An arginine sits in the middle of this site on bacterial acylphosphatase, at the start of a helix, with a glycine-rich loop on one side and the target's C-terminal phenylalanine on the other. The binder was a helical miniprotein of 86 residues.

Target sequence: MKRKLAARVSGRVQGVGYRYFARETAVMLGLGGFARNLPGGDVEVEAEGERESLERLLEALRKGPPASRVSGVEAEWSEPEGGNAAGAGFRILF

Starting binder: DLFEEVKKFILKYGKITEEEARILIEHARKLIREYRRLKKKLSKKEREKEKKKLKKKIVNDFIDYAKLSAKQAERLADKLVRKYAQ

Co-folded model of the target and the binder:
Amino acid sequence: MKRKLAARVSGRVQGVGYRYFARETAVMLGLGGFARNLPGGDVEVEAEGERESLERLLEALRKGPPASRVSGVEAEWSEPEGGNAAGAGFRILF
Amino acid sequence: DLFEEVKKFILKYGKITEEEARILIEHARKLIREYRRLKKKLSKKEREKEKKKLKKKIVNDFIDYAKLSAKQAERLADKLVRKYAQ
Repeated sequence: MKRKLAARVSGRVQGVGYRYFARETAVMLGLGGFARNLPGGDVEVEAEGERESLERLLEALRKGPPASRVSGVEAEWSEPEGGNAAGAGFRILF
Repeated sequence: DLFEEVKKFILKYGKITEEEARILIEHARKLIREYRRLKKKLSKKEREKEKKKLKKKIVNDFIDYAKLSAKQAERLADKLVRKYAQ
């Protein structure tokens, strides 16, 4: 069953390879979407795809890459909008 | 020019395609250009604060987009900011 995940990751998560980590993970899971640094220091991740794959992405986001220290992940689930479908790829936004 | 030297370094030591490197460098140019416009309205103290933010953005992008080490990203971003954002 396809869903949309919108996650906001807080902690020491910018400049630690987080957006790269999120893209690599999402690509392996067959998910489309994006990762973007937010002005306040958080990372925004949006993804669409199979519910089980999104759950695995969310679990990975809570751990983060080795150089990060994730203090929290706020997740919101919704119906897919199609703009982040796997065929569109997963991108790092600036 | 220094942007081309930085692009060559990123292609050699990063995990990035030629097209991705071009996009990354164009964004760094844009960030510096935006800072240069902004600094005309800033005090000396504000300029130093905004320049640090600029450098940090470029460093984060070089690490996250090109998978450069922190040391490599810092060195390259510092060179660009010192040359073009004075």

That arginine is R19, the loop runs from Q14 to G17, and the phenylalanine is F94. In each trial a script mutated the best design so far, which I call the reference. All structures and outcomes here were computed: each verdict came from how a structure prediction rated the interface, with no assay behind it.

Trial 1 made K67L in a binder loop, where the lysine had rested against target Y20. Predicted affinity increased, and this became the reference. Leucine kept the Y20 contact, and binder D64 gained a hydrogen bond to the backbone of target Y18. A compact hydrocarbon side chain probably suited the aromatic ring better than a flexible, charged one.

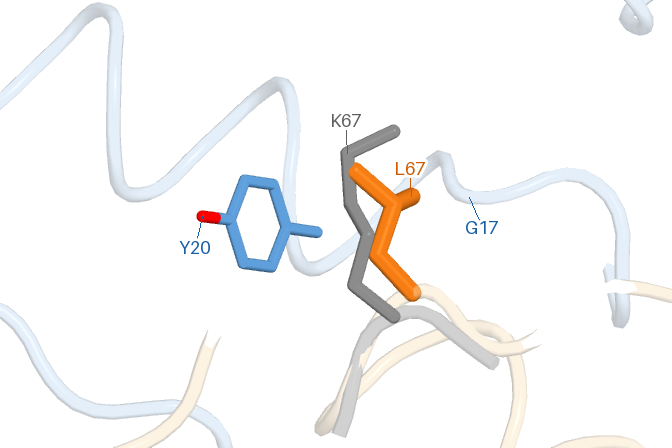
K67L near target G17 and Y20, with the old side chain in gray, the new one in orange and target residues in blue. Here and below, any dashes link polar atoms that lie close in one sampled model; only those that persist from model to model count as bonds in the text.

Trial 2 brought N60W/Y65F to binder helix 3. N60 had touched target G15, while Y65 lay against target I92 and F94. Computed binding went down. Both new rings kept those partners and W60 also reached target Q14, but binder I63 lost contact with target V16, and D64 lost its hydrogen bonds to target Y18 and Y20. The bulky tryptophan may have shifted the helix, although the missing tyrosine hydroxyl could also have mattered.

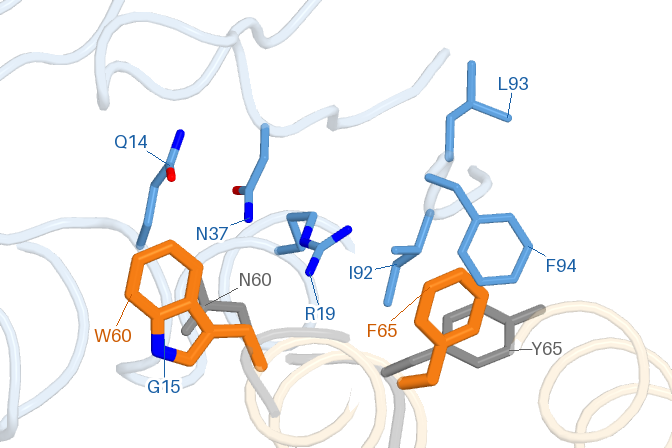
N60W/Y65F with target Q14, G15, R19, I92 and F94.

In trial 3 the mutations were D61H/L67M. Binder D61, on helix 3, had formed a salt bridge with target R19 and touched F94, and L67 had contacted target Y20. The variant was a far poorer predicted binder and could not be placed reliably on the target. Loss of the negative charge beside R19 was the likelier cause, though the pair did not separate it from the methionine.

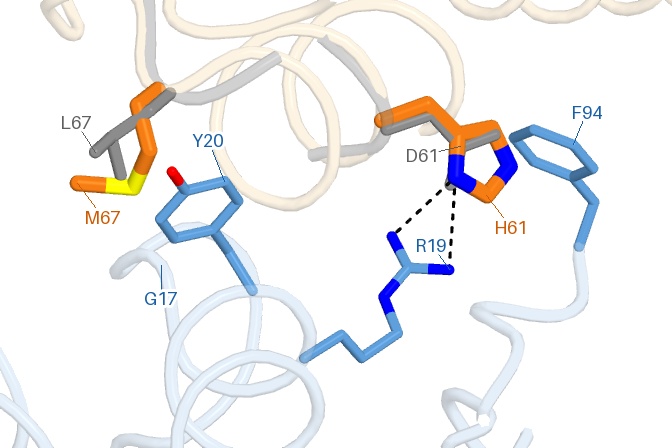
D61H/L67M with target G17, R19, Y20 and F94.

Trial 4 combined N60L/D64E/Y65R on helix 3. Besides the contacts of N60 with target G15 and of Y65 with I92 and F94, this involved D64, which had hydrogen-bonded to the target backbone from G15 through Y18, paired with R19, and made a main-chain bond to Y20. Predicted affinity decreased sharply, leaving no trustworthy binding geometry. Glutamate keeps the charge but may have been too long for the loop, and arginine may have suited the hydrophobic patch poorly.

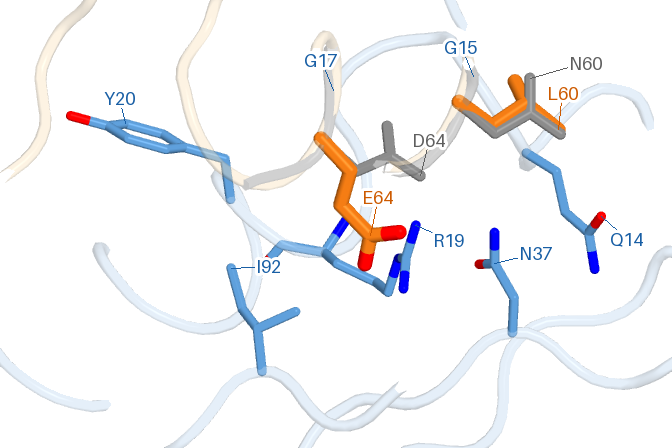
N60L and D64E, superimposed on the earlier design's pose, near target Q14, G15, G17 and R19.

Trial 5 tested D61L alone, replacing the aspartate that had contacted target R19 and F94. Computed binding went down steeply, and the model settled on no convincing complex. Leucine could in principle still lie against a phenylalanine, so the result suggested that the salt bridge was the important part of this position's job.

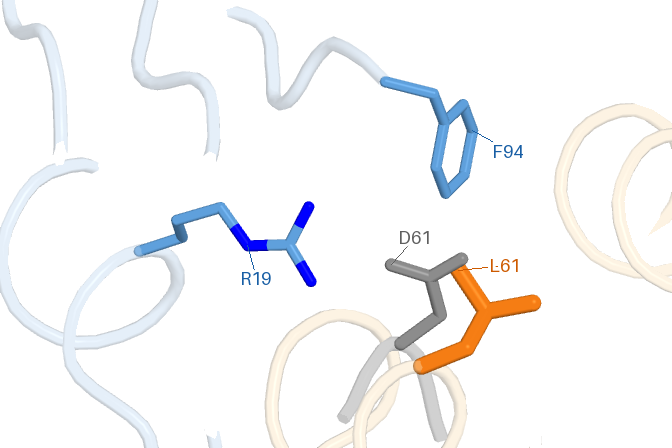
D61L beside target R19 and F94.

Trial 6 made the same substitution one helical turn along, D64L, at the residue that had engaged both the target loop backbone and R19. This was a much poorer predicted binder, with no dependable pose. Backbone NH groups at the start of a helix, backed by an arginine, make a classic anion-binding pocket. Leucine presumably left those donors without a partner.

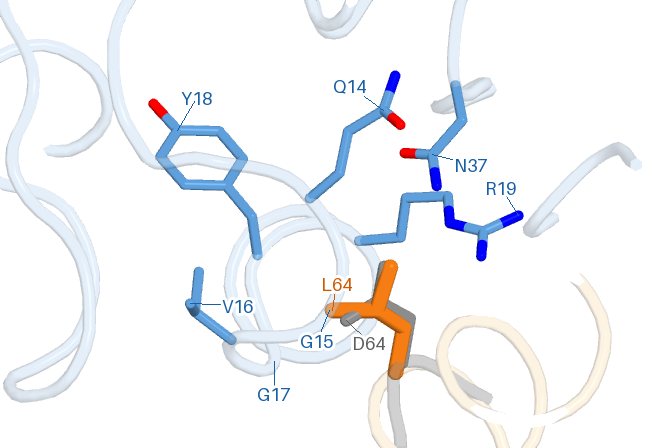
D64L, overlaid on the earlier design's pose, with target Q14 through R19 and N37.

For trial 7, L24D/H27M/L67F changed two helix 2 residues that had leaned on target F94, along with the leucine next to target Y20. Predicted affinity decreased greatly, and the placement was too uncertain to read contacts from. Putting a carboxylate against the F94 ring was a plausible problem, but any of the three mutations could have contributed.

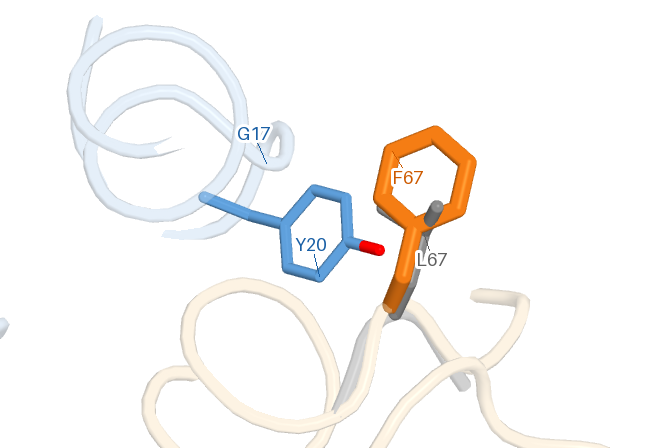
L67F near target G17 and Y20.

Trial 8 paired H27W/D61I. Both original residues had touched target F94, and D61 had also bridged to R19. Computed binding fell far below the reference, with no well-defined complex. Given D61L, removing the aspartate may have been enough to explain this, so little could be learned about tryptophan at 27.

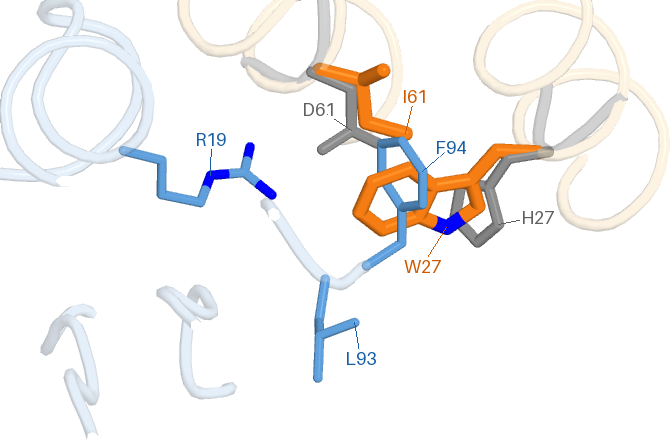
H27W/D61I, placed on the earlier design's pose, with target R19, L93 and F94.

Trial 9 introduced E20W/L67S. Binder E20, on helix 2, had made a salt bridge with target R23, and L67 had covered target Y20. The result was a far poorer predicted binder whose position on the target was unresolved. One mutation removed a charge partner and the other removed hydrophobic surface, and either loss might have been responsible.

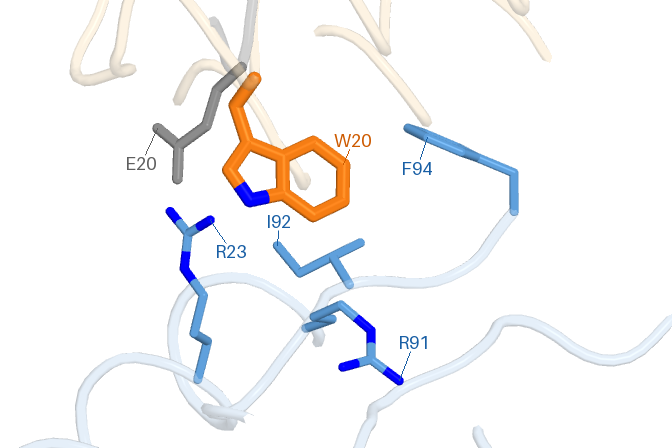
E20W, superimposed on the earlier design's pose, near target R23, R91, I92 and F94.

Trial 10 was N60D, turning the amide beside target G15 into an acid of similar shape. Predicted affinity was essentially unchanged, so the reference still carried only K67L. D60 stayed against G15 and made a hydrogen bond from its backbone to target R19, while binder I63 lost target V16 and D64 lost its bond to target Y18. These small gains and losses may have cancelled.

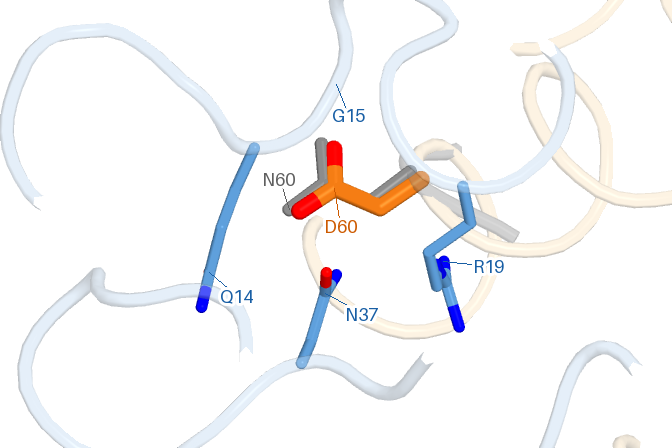
N60D with target Q14, G15, R19 and N37.

Trial 11 made K7G/A70R, in binder helices 1 and 4, where neither residue had been in consistent contact with the target. Computed binding went up, and both mutations joined the reference. R70 hydrogen-bonded to the backbone of target G15, whereas G7 still had no steady partner. The long arginine reaching a loop carbonyl was the more obvious explanation, though it was not tested alone. Binder D64 again lost its bond to target Y18, which therefore seemed dispensable.

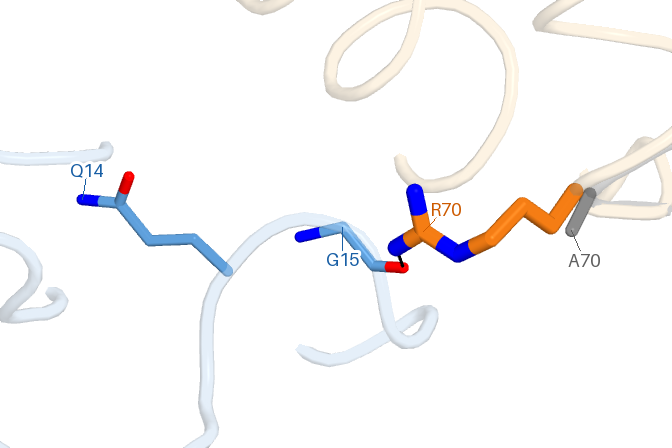
A70R beside target Q14 and G15.

In trial 12, L24F/D64V altered the leucine against target F94 and the aspartate bound to target G15, V16, G17 and R19. Predicted affinity decreased by a wide margin, and no reliable arrangement emerged. Like leucine, valine has no side-chain acceptor to offer the loop, which probably obscured whatever L24F did.

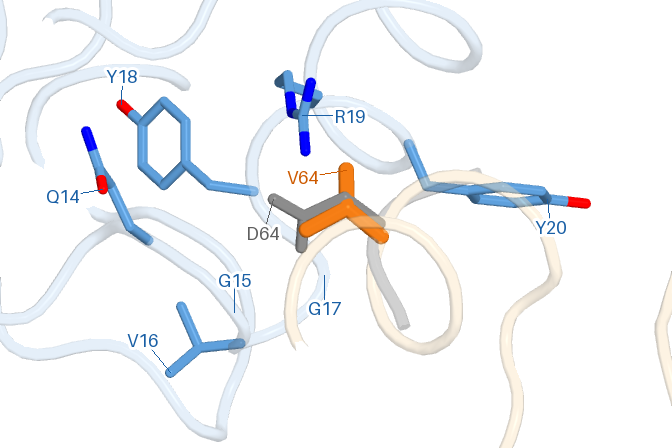
D64V, overlaid on the earlier design's pose, with target Q14 through Y20.

Trial 13, E20D/D61L/D64Y, changed three acidic binder residues: E20 had paired with target R23, and the two aspartates with R19. The variant was a much poorer predicted binder, without a credible docked structure. This agreed with the single mutations at 61 and 64. Any effect of shortening E20 could not be distinguished.

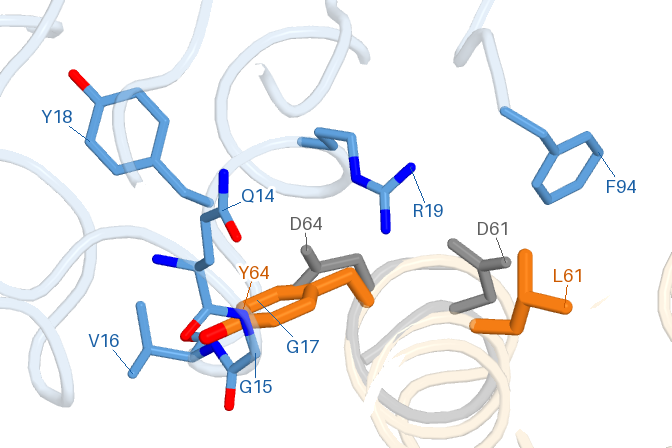
D61L and D64Y, placed on the earlier design's pose, with target Q14 through R19 and F94.

Trial 14 combined E18K/H27A/N60D. Binder E18, on helix 2, had lacked a steady target contact, H27 had touched target F94, and N60 had touched G15 and, in this reference, already bonded through its backbone to R19. Predicted affinity increased, and all three mutations were carried forward. A27 still met F94, D60 kept its contacts and added target Q14, and binder K56 gained a hydrogen bond to Q14. K18 found no regular partner. Since N60D had been neutral earlier, extra room around F94 or the charge reversal at 18 may have helped, but no single mutation could take the credit.

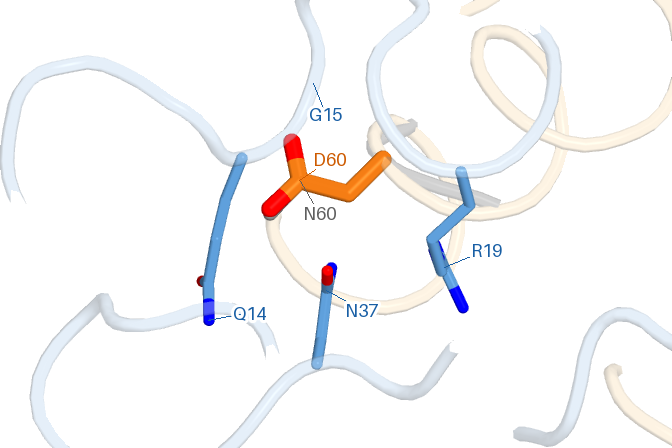
N60D among target Q14, G15, R19 and N37.

Trial 15 applied D61W/D64W/L67V to the two aspartates around target R19 and the leucine on target Y20. Computed binding went down heavily, and the pose became uncertain. The tryptophans removed both charges and were probably too large for the space, so the valine could not be judged separately.

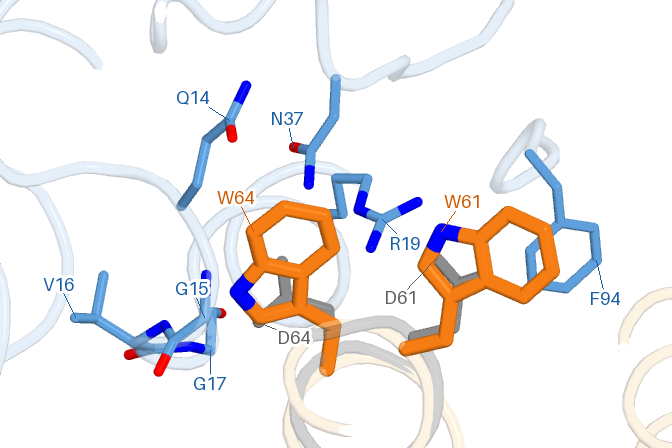
D61W and D64W, superimposed on the earlier design's pose, with target Q14 through G17, R19 and F94.

Trial 16 tried A27I, enlarging the alanine that had sat against target F94. It was a poorer predicted binder than the reference. I27 still touched F94, but binder I23 no longer did. The branched side chain seemed to hold its own contact at a neighbor's expense, suggesting that space around the ring was limited.

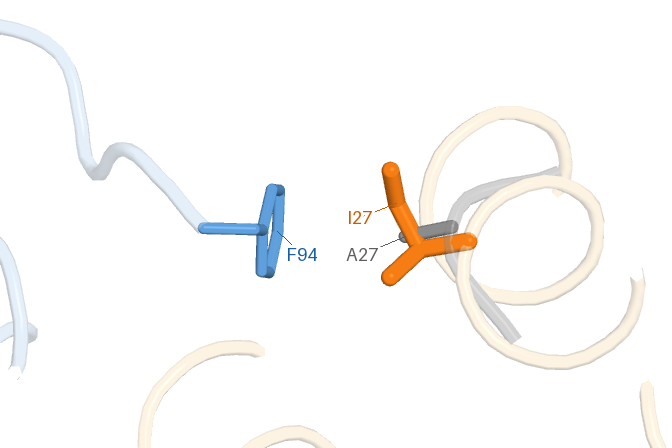
A27I next to target F94.

The best design was therefore the one from trial 14, carrying K7G/E18K/H27A/N60D/K67L/A70R. It was a far better predicted binder than the starting design, and its interface was modelled with confidence.

Final binder: DLFEEVGKFILKYGKITKEEARILIEAARKLIREYRRLKKKLSKKEREKEKKKLKKKIVDDFIDYALLSRKQAERLADKLVRKYAQ

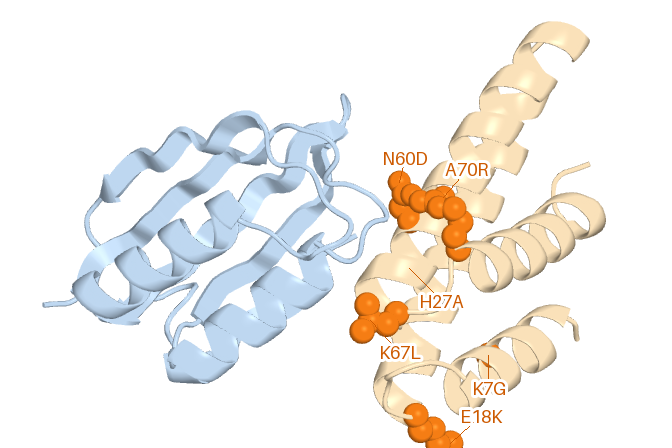
The whole final complex, with the target in pale blue, the binder in pale orange and side chains that differ from the start as orange spheres.

Above all, the predictions favored two aspartates on binder helix 3: D64 to engage the target's G15 to G17 backbone and R19, and D61 to pair with R19 as well. Leucine at either position was enough to cause a large loss of predicted affinity, and every combination that replaced either one fared similarly. That included glutamate at 64, although it came with other mutations.

Around this charged center, the favored design met target F94 with I23, L24, A27 and Y65, the last also covering I92. Alanine did better than isoleucine at 27, and leucine did better than lysine at 67, against target Y20. At the edges, binder E20 paired with target R23, K56 bonded to Q14 and R70 reached the G15 backbone, though none of these was tested alone. Position 60 accepted asparagine or aspartate.

The clearest thing to avoid was trading either central aspartate for a hydrophobic side chain, followed by adding bulk at 27. On the weaker evidence of combined mutations, the predictions also disfavored a large ring at 60, charges at 24 or 65, and loss of the acid at 20.